Side-chain changes in a minibinder for a Paracoccaceae N-acetyltransferase

The surface covered on the target, an N-acetyltransferase from Paracoccaceae, consisted of an exposed β-strand edge and the helices and loops around it. The binder was a miniprotein of 81 residues.

Target sequence: MAPDEEMAPVHTLLTDAFGYMEGVIDPPSSLTRMTPADLASDAAQNELWVLEPGPAACMILTVKGDTLYLGKLAVDGRLRGAGLARRMIGHAVARARALGLAHVTLQTRVELTGNQATFQRLGFREVERTAHPGYDRPTSITYRRAV

Starting binder sequence: EPPPLVLYARRAGSENTLQIVIDARHFSPALLEVLRRVLERARARGFREREIEISLANVSPERLPEARRKVERVLREVYRA

Backbone model:
């Protein structure tokens, strides 16, 4: 089985999650253009964690200095409200601890205020705001939590 | 009550190791069946038994030995088939 064929269920999970955000965030997510081969390459260089059965959720964990960066977090839309994002974040914290890293870091869009509140409740604090090229306002917020 | 869920990832870097973490708060036959399917897919992808690392989270010390035996049984059954 080719590596990009192995990624098809996880790729579907990711693209469906971004479909949910379409029209809410500006600019649109670059993940709308991600292929299964792109995902396979990212998973080969980092840690792709998949929650079964389903898959119900996924995330990619990347070591960046003293922090574990939590990216590409997706939860099956039919399972929202069941605490799966909290479980994945809890696993990321446990993984950072096992790797001897001091922090977990993630990013969310300024429009996604529900996500911001969730991360704050989970012990994350805002550490940075950034903007995409062409924007004169912040578009993303970086959150960080000690391990 | 959360469903019986299994997390897995391939370890990045130099080893072909599949890391499986089982959230054993509600250890059940349903959880073992999810694990079996994950292991069957891993075998089909070419992971050898020695390349599988399984850990149990959220299980009491009193329950750990039995849970470990059941997990190890599933692993052996998949790889002997």
């Amino acid at each position: 089985m080719a590596p990009d064929e192995e990624m098809a269920p996880v790729h579907t999970l990711l693209t469906d999650a971004f479909g949910y955000m379409e029209g809410v965030i500006d600019p649109p997510s670059s993940l709308t253009r991600m292929t299964p081969a792109d995902l396979a390459s990212d998973a080969a260089q980092n840690e792709l964690w998949v929650l079964e059965p389903g898959p119900a959720a996924c995330m990619i964990l990347t070591v960046k200095g003293d922090t574990l960066y939590l990216g590409k977090l997706a939860v099956d839309g039919r399972l929202r409200g069941a605490g799966l994002a909290r479980r994945m974040i809890g696993h990321a914290v446990a993984r950072a601890r096992a790797l001897g890293l001091a922090h977990v870091t993630l990013q969310t869009r300024v429009e996604l205020t529900g996500n911001q509140a969730t991360f704050q409740r989970l012990g994350f604090r805002e550490v940075e705001r950034t903007a995409h090229p062409g924007y004169d306002r912040p578009t993303s917020i970086t959150y960080r939590r000690a391990v | 009550e959360p469903p019986p869920l299994v997390l897995y990832a391939r370890r990045a870097g130099s080893e072909n190791t599949l890391q499986i973490v089982i959230d054993a708060r509600h250890f059940s036959p349903a959880l073992l069946e999810v694990l079996r399917r994950v292991l069957e897919r891993a075998r089909a992808r070419g992971f050898r038994e020695r390349e599988i690392e399984i850990s149990l989270a959220n299980v009491s010390p009193e329950r750990l030995p039995e849970a470990r035996r059941k997990v190890e049984r599933v692993l052996r059954e998949v790889y002997r088939a």

All structures and changes in binding were computed, and none was checked by experiment.

The target's edge strand ran from Glu47 to Glu52. Its Trp49 and Leu51 formed a largely nonpolar patch with Met88 and His91 of a neighboring helix. The binder laid its first strand along this edge, reached target Trp49 with its second strand, and set its first helix against target Glu52 and Pro53. Each step made one or more substitutions in the parent, meaning the best binder up to that point.

1. R41H replaced an arginine in the binder's first helix that formed a salt bridge with target Glu52. The result was a predicted loss, and the starting design remained the parent. His41 made no stable contact with the target, probably because histidine, shorter and mostly uncharged, could not maintain the ion pair.

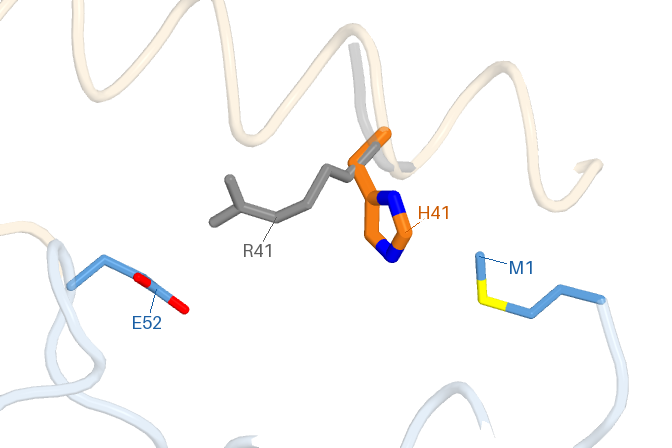
R41H near target Met1 and Glu52, with the old side chain in gray, the new one in orange and target residues in blue. These views use one predicted model apiece and draw its polar contacts as dashes; the discussion ignores those that don't recur across predictions.

2. P4R+R45L changed the binder's loop residue Pro4, which grazed target Glu52 and Pro53, and its helix residue Arg45, which rested against target Glu6. The predicted effect was strongly negative. The variant could not be placed reliably on the target, so there were no contacts to explain the loss or assign it to either substitution.

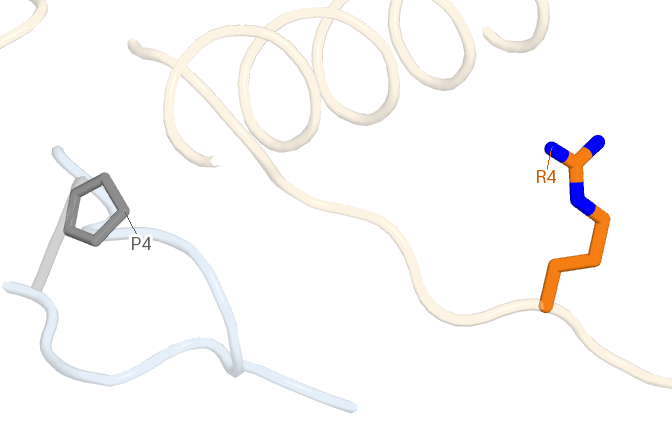
P4R, with the variant overlaid on the parent's pose and no target residue near enough to draw.

3. P2E+R45I altered the binder's Pro2, a loop residue at the fringe of target Arg87, and again Arg45, beside target Glu6. This variant underperformed badly in silico. Glu2 formed a salt bridge with target Arg87 and Ile45 still touched Glu6, but binder Tyr8 lost its hydrogen bonds to target Val50 and Glu52. Weakened strand pairing may have outweighed the new ion pair. Steps 2 and 3 both removed Arg45, though neither tested that alone.

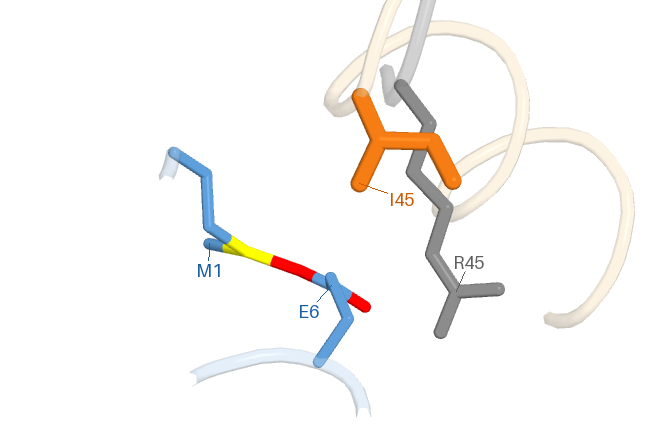
R45I beside target Met1 and Glu6.

4. Y8V replaced a tyrosine in the binder's first strand that lay against target Val50 and Glu52, pairing backbones with the former and hydrogen bonding to the latter. It gave a predicted gain and became the parent. Val8 kept the backbone bond and still touched Glu52. Binder Leu5 settled against target Glu52, Ala56 and Leu84, while the second strand lost contacts with target His91 and Arg95. Valine's preference for β-strands, or the reseating of Leu5, may explain the gain.

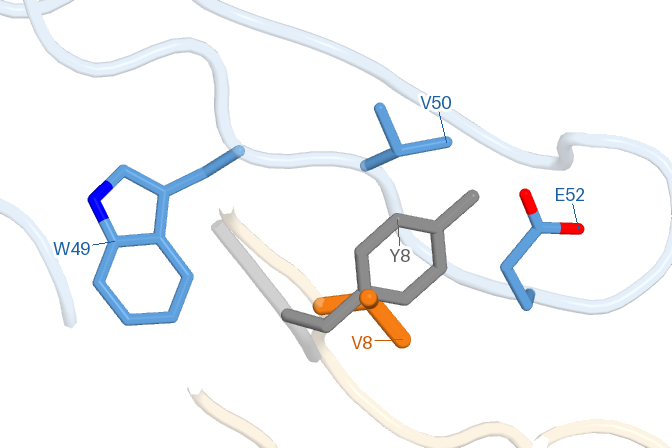
Y8V with target Trp49, Val50 and Glu52.

5. A9G+R11I changed the same strand, where Ala9 leaned on target Trp49 and Arg11 had no consistent partner. The pair was predicted to be beneficial and was carried forward with Y8V. Gly9 only brushed the target, but Ile11 lay against target Glu47 and Trp49. New backbone hydrogen bonds joined binder Arg10 to target Leu48 and binder Ala12 to target Asn46. Longer strand pairing and nonpolar cover for the tryptophan probably helped, although neither substitution could be credited separately.

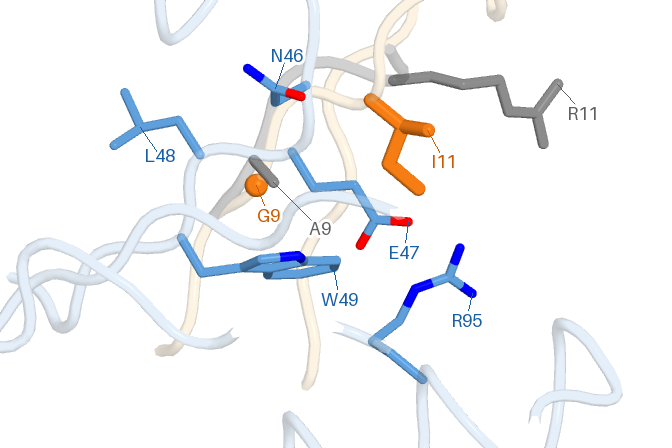
A9G+R11I among target Asn46, Glu47, Leu48, Trp49 and Arg95.

6. L7M+R10M involved binder Leu7, seated among target Trp49, Leu51, Met88 and His91, and binder Arg10, whose backbone paired with target Leu48. The predicted effect was neutral, so the parent was kept. Both methionines preserved these contacts, and binder Arg45 gained a salt bridge with target Glu6. Methionine apparently served as a nonpolar stand-in for leucine, while the backbone bond at position 10 did not need arginine.

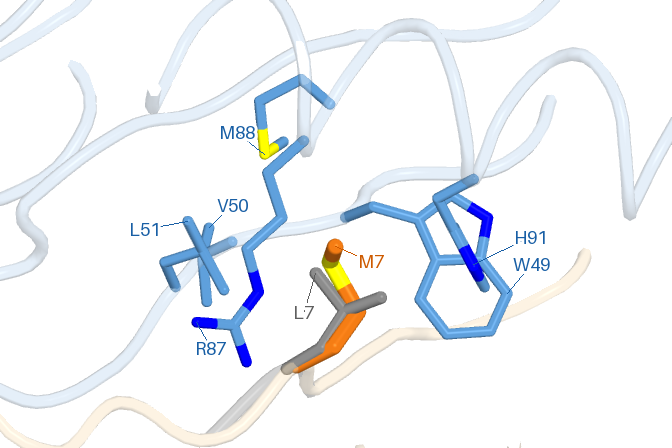
L7M facing target Trp49, Leu51, Met88 and His91.

7. H26W enlarged a binder loop residue that only skimmed target Arg87. The variant matched the parent in silico and was not adopted. Trp26 rested against Arg87, while binder Leu5 lost touch with target Glu52. An aromatic ring can lie favorably along an arginine, but this peripheral contact seemed to add little.

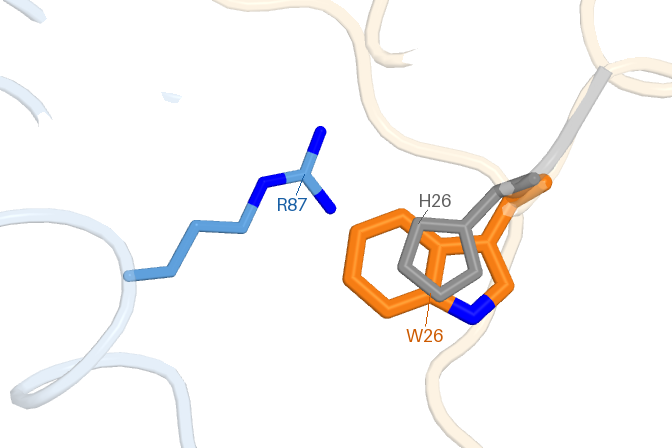
H26W next to target Arg87.

8. L5V+V6E changed the entry to the binder's first strand. Leu5 contacted target Leu51, Glu52, Ala56 and Leu84, and Val6 paired with the backbone of Glu52. A large predicted loss followed. The backbone bond survived, but Val5 traded target Ala56 and Leu84 for Pro53, and binder Ile11 came away from target Glu47 and Trp49. The shorter reach of valine and a new carboxylate near Glu52 were both plausible causes.

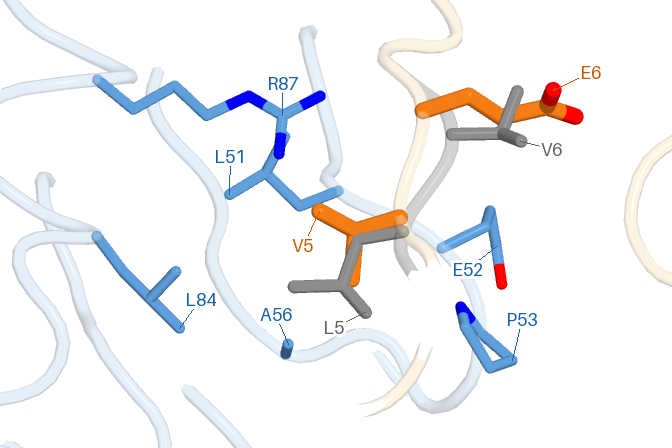
L5V+V6E with target Leu51, Glu52, Pro53, Ala56, Leu84 and Arg87.

9. L5R+V6A again replaced Leu5, lodged by target Leu51 and Leu84, and Val6, the backbone partner of target Glu52. This combination was predicted to be neutral, and the parent stood. Arg5 touched target Leu51, Glu52 and Ala56 and hydrogen bonded to the backbone of Pro53. Ala6 kept the strand pairing, although binder Leu7 lost target Trp49. Arginine's long aliphatic stem may have done much of leucine's work.

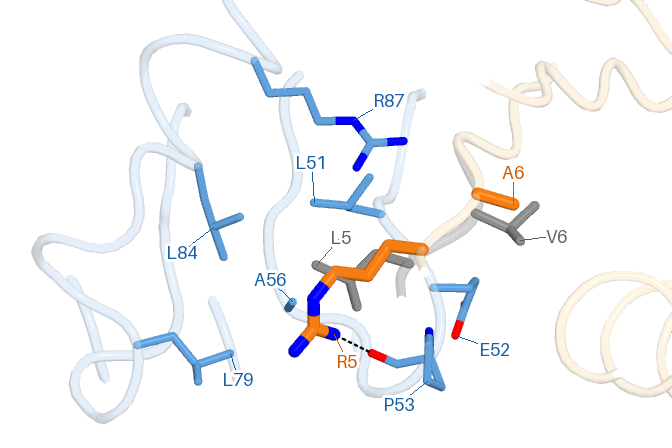
L5R+V6A near target Leu51, Glu52, Pro53, Ala56 and Leu84.

10. V34E put an acid in the binder's first helix, where valine touched target Pro53. There was neither a predicted gain nor a loss, and the parent was retained. Glu34 lay against target Glu52 and Pro53, and binder Asp23 formed a salt bridge with target Arg87. The site may have been open enough for the new charge to stay in water.

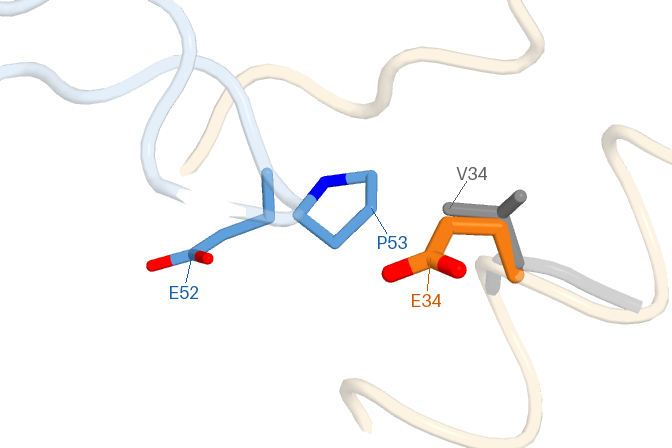
V34E beside target Glu52 and Pro53.

11. L7F introduced a ring where binder Leu7 met target Trp49, Leu51, Met88 and His91. It performed about as well as the parent in silico and was not kept. Phe7 reached the same residues; binder Val21 gained contact with target His91, while the Leu5 backbone lost its hydrogen bond to target Arg87. The patch appeared to accept several nonpolar shapes without rewarding extra bulk.

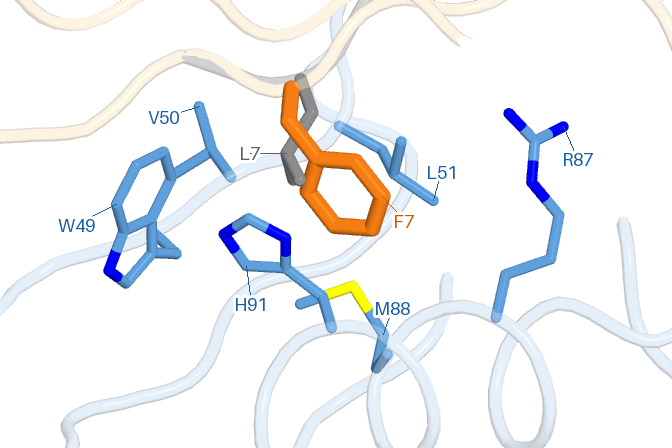
L7F facing target Trp49, Leu51, Met88 and His91.

12. L7N exchanged that same leucine on the target's nonpolar patch for an amide of similar size. The substitution was predicted to be strongly deleterious. Asn7 still touched target Trp49 and His91 but no longer Leu51 or Met88. Since methionine and phenylalanine were tolerated, polarity was the likely problem: burying an amide strips away water without necessarily supplying new hydrogen-bond partners.

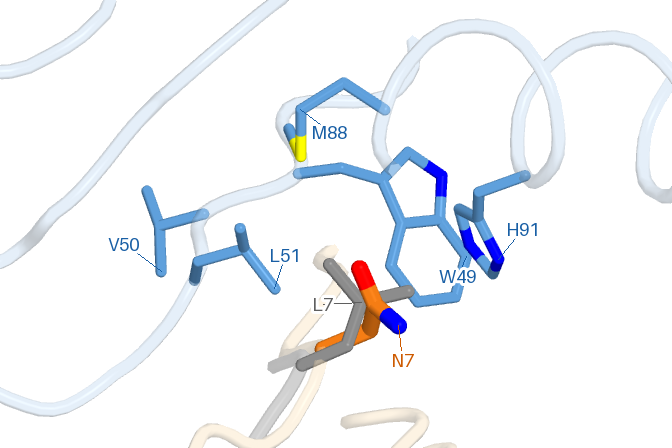
L7N with target Trp49, Val50, Leu51, Met88 and His91.

13. L7G+I11D removed the Leu7 side chain from the patch and put an acid in place of binder Ile11, which touched target Glu47 and Trp49. The predicted effect was negative. Gly7 made only glancing contact with target Val50 and Leu51, and Asp11 sat near the like charge of Glu47. Lost nonpolar contact and repulsion could both have contributed. The contacts did not explain why this cost less than L7N alone.

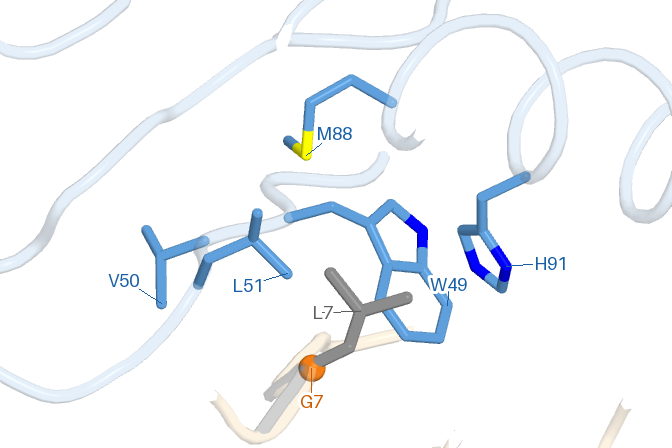
L7G with target Trp49, Val50, Leu51, Met88 and His91.

14. P4F+V8E changed binder Pro4, in faint contact with target Glu52 and Pro53, and binder Val8, which paired with target Val50 and touched Glu52. The predicted loss was large. Phe4 rested on Pro53, and Glu8 kept the backbone bond but brought its charge close to Glu52. Binder Leu5 also lost its hold on target Ala56, Leu84 and Arg87. Repulsion was a likely factor, though replacing the rigid proline may also have disturbed the loop.

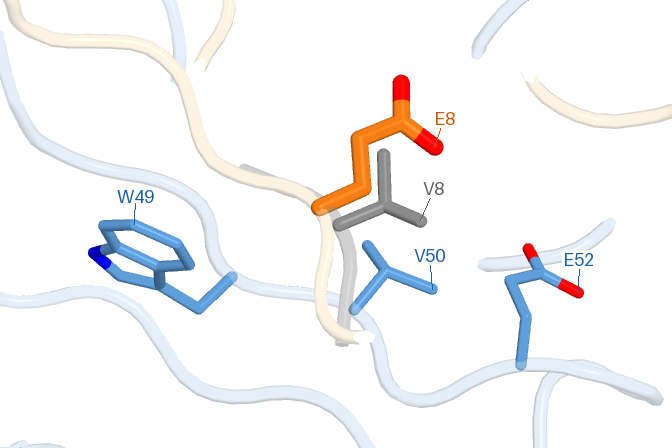
V8E with target Trp49, Val50 and Glu52.

15. L5W+Q19L enlarged binder Leu5, set among target Leu51, Glu52, Ala56 and Leu84, and replaced Gln19, a second-strand residue touching target Trp49. The variant underperformed in silico. Trp5 kept leucine's partners and added target Pro53 and Leu79, while Leu19 stayed against Trp49. These contacts offered no clear reason for the loss, and they showed that touching more of a target need not improve predicted binding.

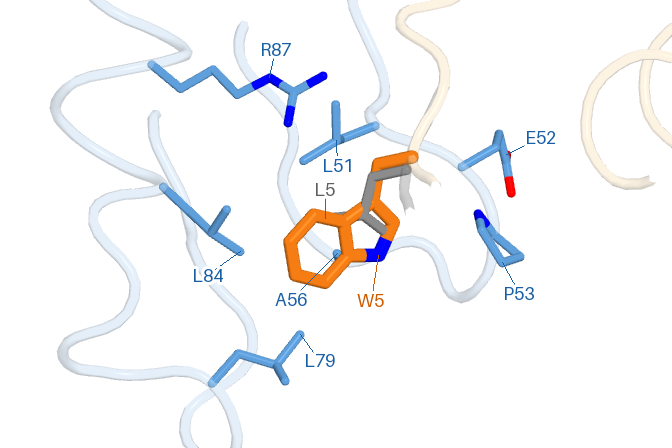
L5W among target Leu51, Glu52, Pro53, Ala56, Leu79 and Leu84.

16. V38R placed a positive charge in the binder's first helix, where valine contacted target Glu52. It was predicted to be neutral, leaving the parent unchanged. Arg38 formed a salt bridge with Glu52, and binder Asp23 formed another with target Arg87. The cost of desolvating and ordering a flexible side chain may have canceled the attraction.

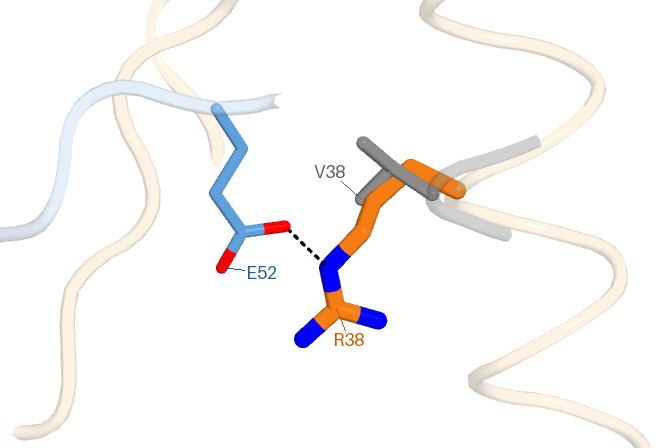
V38R next to target Glu52.

The best design overall came from step 5 and carried Y8V+A9G+R11I. It showed a large predicted gain over the starting binder, and its interface was modelled with confidence.

Final binder sequence: EPPPLVLVGRIAGSENTLQIVIDARHFSPALLEVLRRVLERARARGFREREIEISLANVSPERLPEARRKVERVLREVYRA

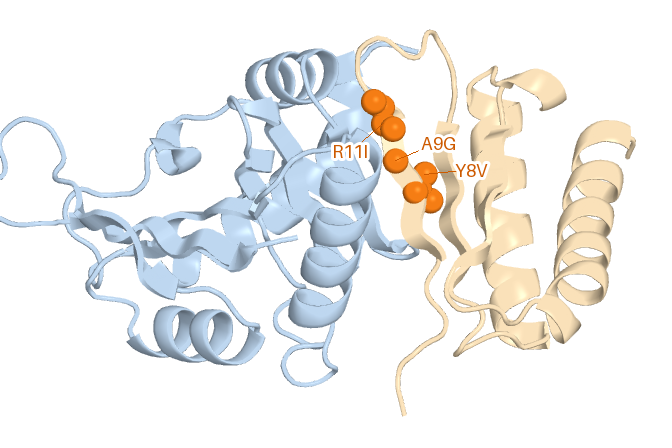
The whole final complex, with the target in pale blue, the binder in pale orange and side chains that differ from the start as orange spheres.

For this target, the predictions favored a binder strand paired along the whole exposed edge, with the backbones of binder positions 6, 8, 10 and 12 bonded to target Glu52, Val50, Leu48 and Asn46, respectively. Position 7 needed a substantial nonpolar side chain, such as leucine, methionine or phenylalanine, for the patch around target Leu51 and Met88. Valine was preferred at position 8, and isoleucine at 11, in combination with glycine at 9, covered target Trp49 alongside binder Gln19 and Val21. Leucine suited position 5, with arginine tolerated when accompanied by Ala6. In the binder's helix, arginine was favored over histidine at 41, while positions 34 and 38 accepted glutamate and arginine, respectively, as readily as valine.

The predictions argued most directly against a polar residue such as asparagine at position 7. Less certainly, because the substitutions came in pairs, they disfavored acids at positions 6, 8 and 11 near the target's glutamates, glycine at 7, valine or tryptophan at 5, and replacement of Pro4 or Arg45. Added salt bridges and aromatic bulk around the rim brought no predicted gain.